Designing an antibody Fv against a Roadblock/LAMTOR2 domain

This site asks a binder to cover hydrophobic side chains while also accommodating the carboxylates and backbone groups among them, which are costly to bury without a partner. The target is a Roadblock/LAMTOR2 domain-containing protein from Caldisericota, and the sequence may be just one domain of it. All structures and binding effects here are computed predictions, not laboratory measurements.

Target sequence: MDTILNELSKVEGVRGVAIVSTDGLIVEANLPQDLDPDAVAGMCATSFRNSVTTAKVLGSGKVKHVLIETEMDFIIFSSIGNGFLAVVSSRKVNLGFLRIKIDKAVKEIKEKMLEE

Starting Fv: VH: EVQLVESGGGLVQPGGSLRLSCAASGFTFSSYFMHWVRQAPGKGLEWVAVIRPSLGSIAYADSVKGRFTISADTSKNTAYLQMNSLRAEDTAVYYCARAKTPLFALLKYWGQGTLVTVSS VL: DIQMTQSPSSLSASVGDRVTITCRASQDIDIFLAWYQQKPGKAPKLLIYSADKLASGVPSRFSGSGSGTDFTLTISSLQPEDFATYYCQQHYSYKTTFGQGTKVEIK

Predicted structure:
């Protein structure tokens, strides 16, 4: 898990990454010191669950990714099934490249969920 | 091999306190979610609490929130359950369990259990 | 919290019978449902995880199915060692919860 998050953190523009349960418990984190991990996890989980509800109401199927575009950052939640990968990056990131790296990380995380 | 050994159970009066211990070996203790699950005599399984020792991530069942405290000492590879304000309905065998993987609440490895009896 | 409801509470069966136990979740838990076997005086043993995946060392007569809210454990041909209590458990949430149990007894 640390290796997967470390590689994703190396992508230019990425400020922080975390794996969070749907309940808001941090599973792994690589966050800068200016981000409070507990606050990030709790609020991100609430936002992710609301997005799941929105998709359900609209009949749109399972949430794969959520993108929050802010003045300073892109905030991306990517489902891993019973949790999500959270990525915070600057807006100057190559978003196409970041999405490819996120998809790879999600695949690797899901594979780790089956290993001992 | 993965081993989990609970201890600290016994007889206690209502309103009393006990601390249970779960000594762990055979794996990287700090890397896994550790759970307490209890079973009242003749009843089913009830999840109690979870901790990730490396991160301090903690959650409790509503039935014990505010009365029980889960903790871990990574230097001793031991998880703890501090039980305060005990009630008769807390009488149960208490198991500690480790998740199958770091990410899932799949309880593959279980201890033998320790009995807590709350009675006048 | 996610509530898990098992059916039936108990059943009587003979060696060789096909046994089916169901479990319903109070919300969509995708495939994140496990089944455990527990014999008297023993800790539970993981049988099935992720709805249909057999845990290591579990006989192939055990199978699981389902997704969303409705799940089934099947024992294709009941053996003498299968008389036990069975629990479903959602592992969708780290605040995991169990069904109330199904006792399988000899007829």
């Amino acid at each position: 898990m640390d290796t997967i998050l470390n590689e994703l953190s190396k992508v230019e523009g990425v400020r922080g990454v975390a794996i969070v349960s749907t309940d808001g418990l941090i599973v792994e984190a690589n966050l800068p010191q200016d981000l409070d991990p507990d606050a990030v996890a709790g609020m991100c989980a609430t936002s992710f669950r609301n997005s799941v509800t929105t998709a359900k109401v609209l009949g749109s199927g399972k949430v794969k990714h959520v993108l929050i575009e802010t003045e300073m950052d892109f905030i991306i939640f990517s489902s891993i099934g019973n949790g999500f990968l959270a990525v915070v990056s600057s807006r100057k990131v190559n978003l196409g490249f970041l999405r490819i790296k996120i998809d790879k990380a999600v695949k690797e995380i899901k594979e780790k969920m089956l290993e001992e | 091999e993965v081993q989990l050994v609970e201890s600290g159970g016994g007889l206690v009066q209502p309103g009393g306190s006990l601390r249970l211990s779960c000594a762990a070996s055979g794996f990287t203790f700090s890397s896994y979610f550790m759970h307490w699950v209890r079973q009242a005599p003749g009843k089913g399984l009830e999840w109690v609490a979870v901790i990730r020792p490396s991160l301090g991530s903690i959650a409790y069942a509503d039935s014990v929130k505010g009365r029980f405290t889960i903790s871990a000492d990574t230097s001793k590879n031991t998880a703890y359950l501090q039980m305060n304000s005990l009630r008769a309905e807390d009488t149960a065998v208490y198991y500690c369990a480790r998740a199958k993987t770091p990410l899932f609440a799949l309880l593959k490895y279980w201890g033998q259990g320790t009995l807590v009896t709350v009675s006048s | 919290d996610i509530q898990m409801t098992q059916s039936p509470s108990s059943l009587s069966a003979s060696v060789g019978d096909r046994v089916t136990i169901t479990c319903r979740a109070s919300q969509d838990i995708d495939i994140f449902l496990a089944w455990y076997q527990q014999k008297p005086g023993k800790a539970p043993k993981l049988l099935i995880y992720s709805a249909d995946k057999l845990a290591s060392g579990v006989p192939s007569r055990f199978s699981g199915s389902g997704s969303g809210t409705d799940f089934t454990l099947t024992i294709s041909s009941l053996q003498p060692e299968d008389f036990a209590t069975y629990y479903c458990q959602q592992h969708y949430s780290y605040k995991t919860t169990f069904g109330q149990g199904t006792k399988v007894e000899i007829k």

Binder residues carry H: or L: for the heavy or light chain, and target residues have no prefix. Numbering is sequential along each chain rather than by an antibody scheme.

In the starting model, H:Phe33 and CDR-H2 meet the loop and strand from Leu25 to Glu28. CDR-H3 reaches the helix around Met113 and the acidic tail ending in Glu116, while the light chain covers the loops at Asp23 and Asn82. Each candidate is built on the running best, initially this Fv, and compared with it.

1. H:Leu55 to Asp, in CDR-H2, makes the modelled interface deteriorate sharply. The leucine rests against Ile26 and Val27, whereas with aspartate the complex cannot be placed reliably. A likely reason is that a carboxylate suits neither these hydrophobic residues nor the neighbouring Glu28.

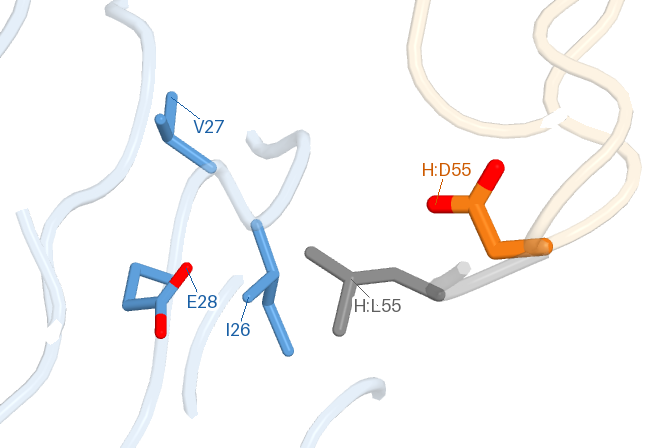
H:Leu55 to Asp beside Ile26, Val27 and Glu28, with the old side chain gray, the new one orange and target residues blue. These views use one predicted model apiece and draw its polar contacts as dashes; the description keeps to bonds found in a majority of the models.

2. With H:Leu55 to Ile and L:His91 to Leu, the modelled interface is essentially unchanged. Isoleucine covers Ile26 and Val27 as leucine does. Position L:91 in CDR-L3 hydrogen-bonds to Asn82 through its backbone, so the bond survives the new side chain. H:Leu103 loses touch with Met1, and neither substitution is kept.

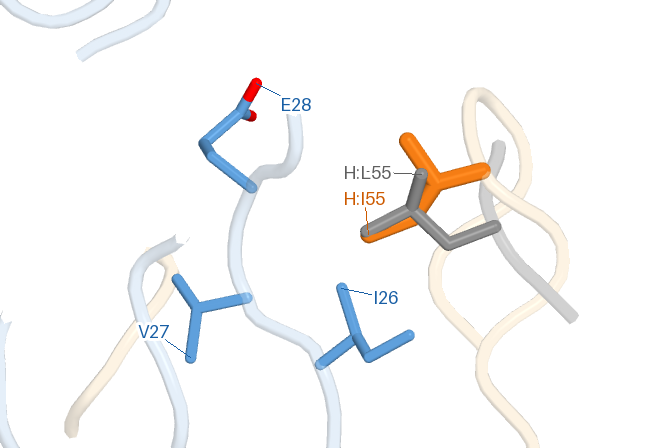
H:Leu55 to Ile, shown with Ile26, Val27 and Glu28.

3. H:Pro102 to Tyr and H:Leu103 to Ile, both in CDR-H3, improve the modelled interface. Proline only grazes Val27, but tyrosine lies against Met1, Lys112 and Met113. Isoleucine keeps the leucine's contact with Met113 and gives up Met1 and Val27. Nearby, H:Lys100 trades its bond to the Leu114 backbone for a salt bridge with Glu115, H:Phe104 reaches Ser21, H:Lys108 settles against Glu116, and H:Thr101 leaves Met113. An aromatic ring covering the helix end is a plausible source of the gain, though the substitutions are not tested separately. Both enter the running best.

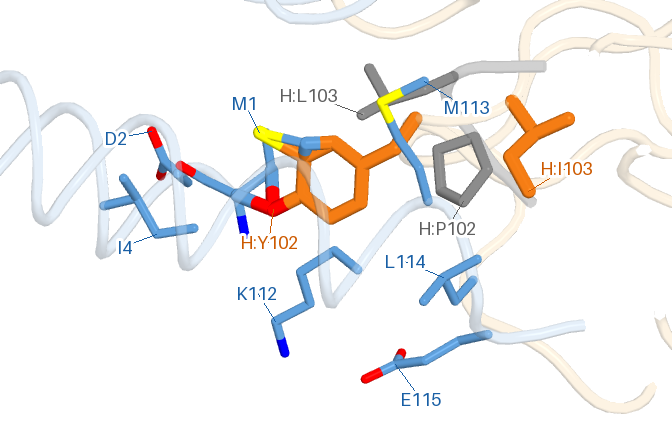
H:Pro102 to Tyr and H:Leu103 to Ile, with target residues including Met1, Lys112 and Met113.

4. The modelled interface deteriorates greatly with H:Ser57 to Ile. This CDR-H2 serine touches Leu25 and hydrogen-bonds to the Ile26 backbone. Isoleucine contacts both residues but has no hydroxyl to make the bond, and the bridge from H:Lys100 to Glu115 also goes. Hydrophobic contact seems a poor exchange for satisfying a backbone polar group here.

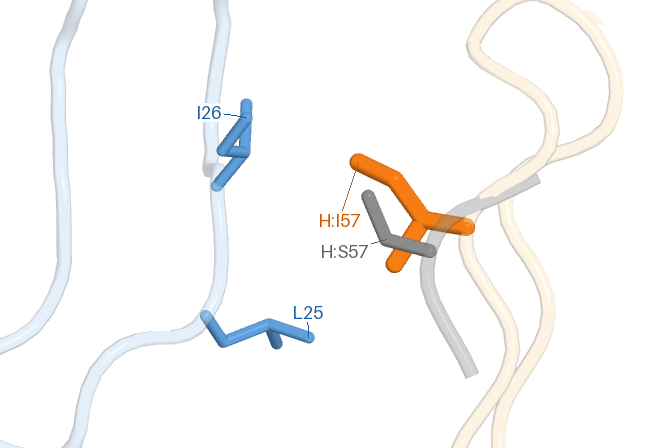
H:Ser57 to Ile next to Leu25 and Ile26.

5. Combining H:Leu55 to Phe with L:Phe32 to Tyr leaves the modelled interface about level. H:Leu55 only skims the target in the running best, and phenylalanine reaches Ile26, Ala29 and Pro37. In CDR-L1, tyrosine stays on Gly81 and Asn82 and adds a bond to the Asn82 backbone, but loses Met113. Contacts around the tail also shift, with H:Lys100 replacing L:Tyr49 as partner to the Leu114 backbone. Gains and losses may cancel, and the pair is not carried forward.

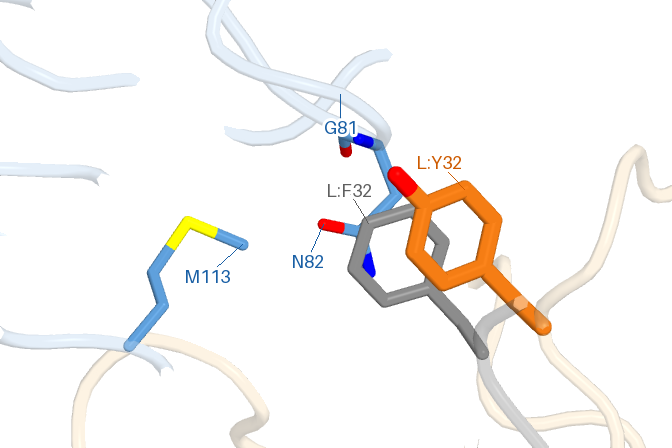
L:Phe32 to Tyr with Gly81, Asn82 and Met113.

6. L:Tyr49 to Glu, a framework substitution, causes the modelled interface to deteriorate. Tyrosine bonds to the Leu114 backbone and leans on Glu116, while glutamate finds no lasting contact. The salt bridges from H:Lys100 to Glu115 and H:Lys108 to Glu116 disappear too. Probably the shorter, negative side chain both misses the backbone and repels the acidic tail.

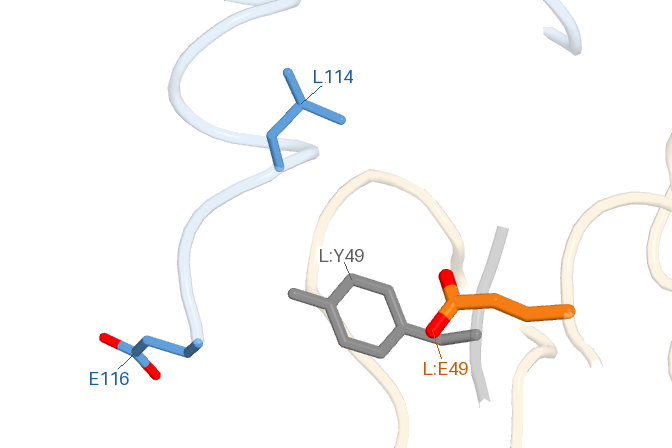
L:Tyr49 to Glu beside Leu114 and Glu116.

7. After L:Lys53 to Ile in CDR-L2, the modelled interface holds steady. Lysine lies against Leu114, which isoleucine hardly reaches. That contact appears to contribute little, and the running best keeps its lysine.

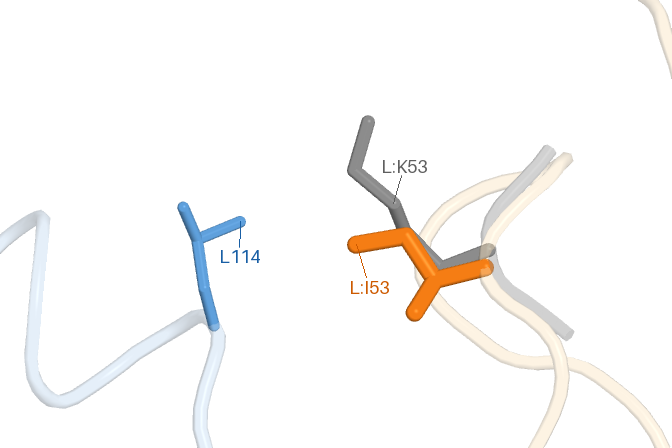
L:Lys53 to Ile, shown with Leu114.

8. This candidate pairs H:Ser57 to Leu with H:Lys108 to Tyr, and the modelled interface deteriorates severely. No dependable bound arrangement emerges. The substitutions remove both the hydroxyl that bonds to the Ile26 backbone and the CDR-H3 charge that pairs with Glu116. Either could be responsible, although the first echoes candidate 4.

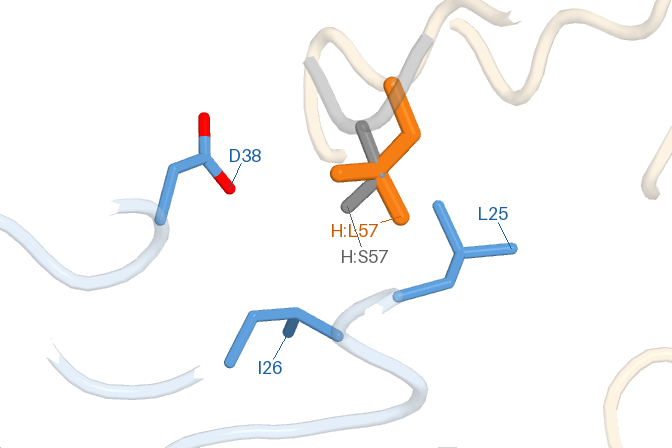
H:Ser57 to Leu with Leu25, Ile26 and Asp38.

9. L:Ser56 to Gly makes no appreciable difference to the modelled interface. This CDR-L2 serine hydrogen-bonds to Glu116 through both backbone and side chain, and glycine preserves the backbone bond. The hydroxyl therefore looks dispensable, but the substitution is not adopted.

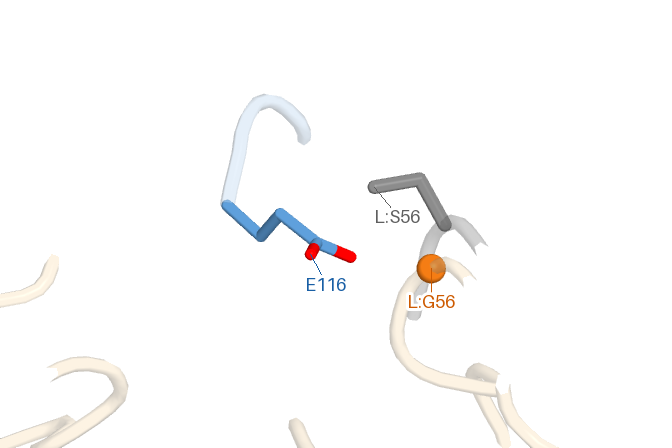
L:Ser56 to Gly next to Glu116.

10. With H:Ala105 to Leu in CDR-H3, the modelled interface improves. Neither side chain makes a persistent target contact, so direct contacts do not explain the result. The neighbours do shift: H:Ile103 gains Glu116, H:Phe104 exchanges Asn82 for Leu25, and the L:Tyr94 backbone bonds to Asp23, while H:Lys100 loses its bridge to Glu115. Leucine may help position the loop from within the binder. It joins the running best.

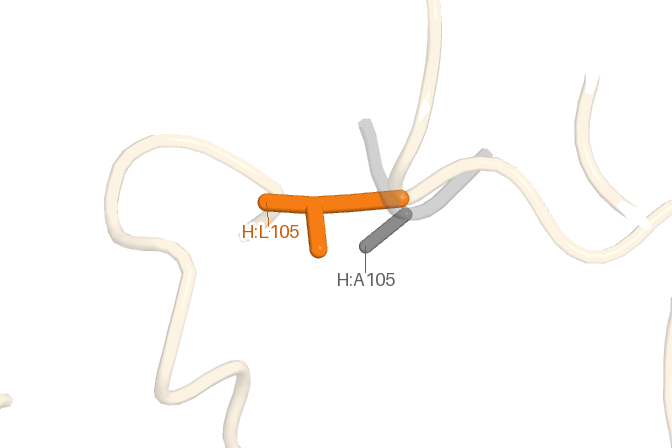
H:Ala105 to Leu, with no target residue near enough to be drawn.

11. H:Ser31 to Tyr together with H:Phe104 to Arg makes the modelled interface deteriorate drastically. The CDR-H1 serine merely brushes Met1, whereas the CDR-H3 phenylalanine sits on Ser21, Leu25 and Val27. The new complex is too uncertain to assign contacts. Putting a charge on that largely hydrophobic patch is the likelier cause, but the added bulk at H:31 cannot be excluded.

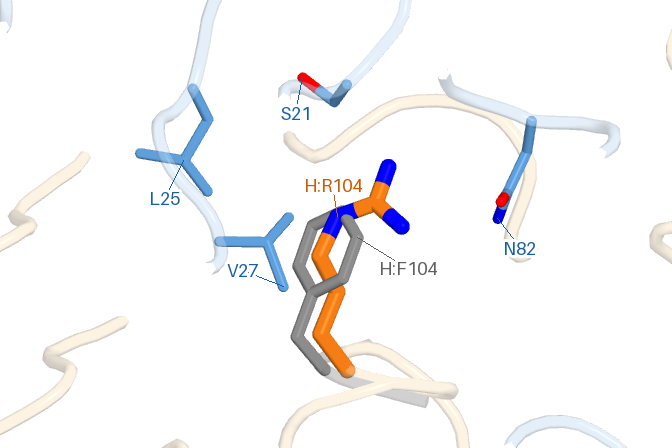
H:Phe104 to Arg among Ser21, Leu25, Val27 and Asn82.

12. The modelled interface deteriorates steeply on changing H:Lys108 to Gln. Lysine lies along Glu116 and forms a salt bridge with it, while neutral glutamine scarcely meets it. H:Ile103 also loses Glu116, L:Phe32 loses Met113, and L:Tyr49 loses its bond to Leu114. This single substitution suggests that the charge pair holds the target's tail in place for both binder chains.

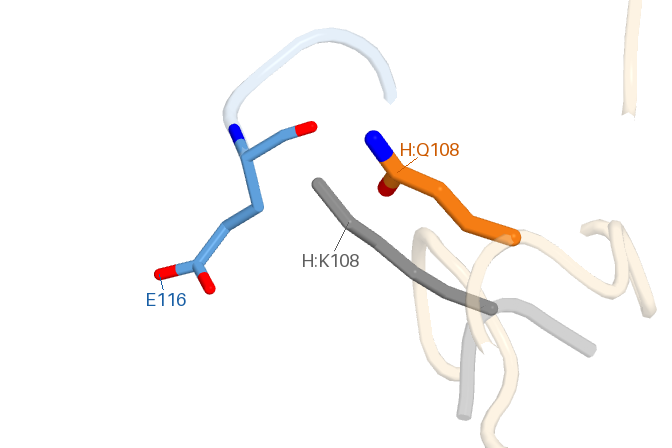
H:Lys108 to Gln beside Glu116.

13. When H:Tyr102 to Phe is combined with L:Ser56 to Lys, the modelled interface deteriorates. In the running best, the tyrosine contacts Ile19, Ile109, Lys112 and Met113. Phenylalanine keeps the helix contacts but touches Met1 in place of Ile19. Lysine retains the backbone bond to Glu116 and rests against that residue, with neither the serine's side-chain bond nor a salt bridge. Since glycine is tolerated at L:56, the missing tyrosine hydroxyl or the lysine's bulk is more suspect than the missing serine hydroxyl.

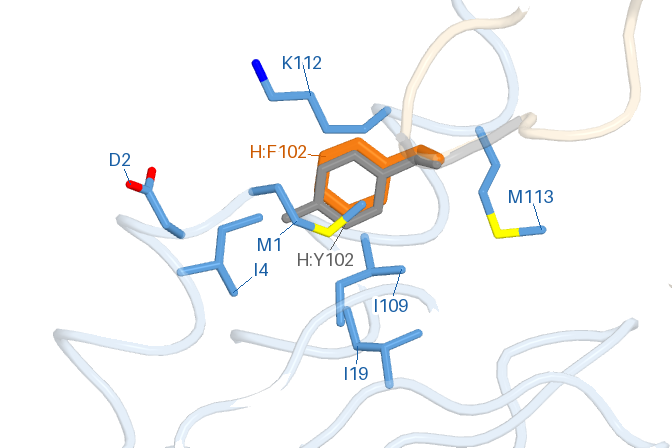
H:Tyr102 to Phe, with target residues including Met1, Ile19, Ile109, Lys112 and Met113.

14. H:Phe33 to Arg in CDR-H1 makes the modelled interface deteriorate heavily. Arginine keeps the ring's contact with Val27 and adds a bond to the Ile26 backbone, and H:Lys100 gains a salt bridge with Glu116. However, H:Tyr102 loses Ile109, H:Ile103 loses Glu116 and H:Phe104 loses Ser21. The new polar bonds apparently cannot pay for a charge beside valine and looser CDR-H3 packing.

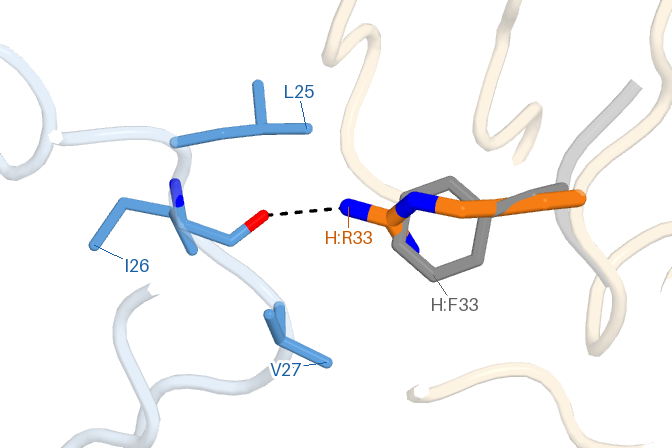
H:Phe33 to Arg with Leu25, Ile26 and Val27.

15. With H:Leu55 to Arg and L:Tyr92 to Ala, the modelled interface deteriorates. The leucine now rests on Glu28. Arginine forms no salt bridge there, instead touching Ala29 and bonding to its backbone. In CDR-L3, alanine gives up most of the tyrosine's contact with Asn82, and packing by H:Lys108 on Glu116 and L:Phe32 on Met113 is lost as well. Uncovering Asn82 may be the cost, but the two substitutions cannot be judged separately.

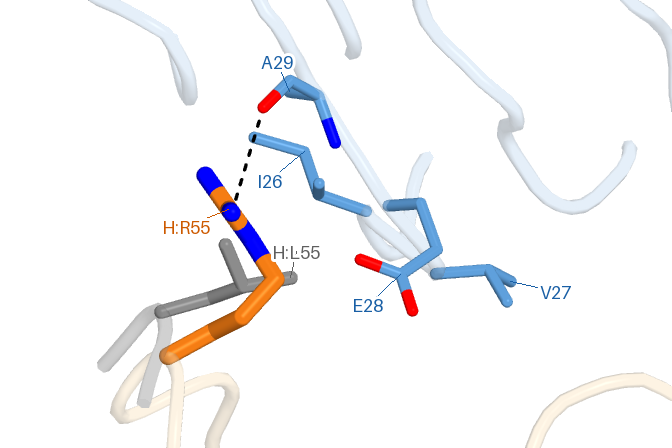
H:Leu55 to Arg alongside Ile26, Val27, Glu28 and Ala29.

The overall best is candidate 10, which carries H:Pro102 to Tyr, H:Leu103 to Ile and H:Ala105 to Leu. Its interface is confidently modelled and is predicted to be far better than the starting one.

Final Fv: VH: EVQLVESGGGLVQPGGSLRLSCAASGFTFSSYFMHWVRQAPGKGLEWVAVIRPSLGSIAYADSVKGRFTISADTSKNTAYLQMNSLRAEDTAVYYCARAKTYIFLLLKYWGQGTLVTVSS VL: DIQMTQSPSSLSASVGDRVTITCRASQDIDIFLAWYQQKPGKAPKLLIYSADKLASGVPSRFSGSGSGTDFTLTISSLQPEDFATYYCQQHYSYKTTFGQGTKVEIK

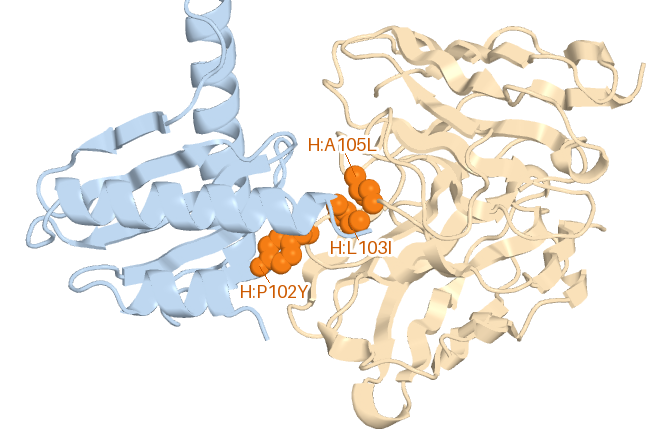
The whole final complex, with the target pale blue, the binder pale orange and side chains that differ from the start as orange spheres.

For this target, the predictions favor a hydrophobic centre with a few well-placed polar anchors. The centre uses aromatic rings at H:33 and H:104 around Val27, with H:Tyr102 and H:Ile103 against the helix at Met113. Leucine is preferred to alanine at H:105, apparently for indirect support.

The favored anchors are a small hydrogen-bonding residue at H:57 for the Ile26 backbone, a positive residue at H:108 for Glu116, and tyrosine at L:49 for the Leu114 backbone. H:Arg52 pairs with Glu28, and rings at L:32 and L:92 cover Asn82, although no candidate isolates their contributions. There appears to be some latitude at L:53, for glycine at L:56, and among hydrophobic residues at H:55.

The predictions argue against acidic residues near Glu28 or the tail, arginine on the Val27 patch, bulky hydrophobic residues at H:57, and removing the charge at H:108.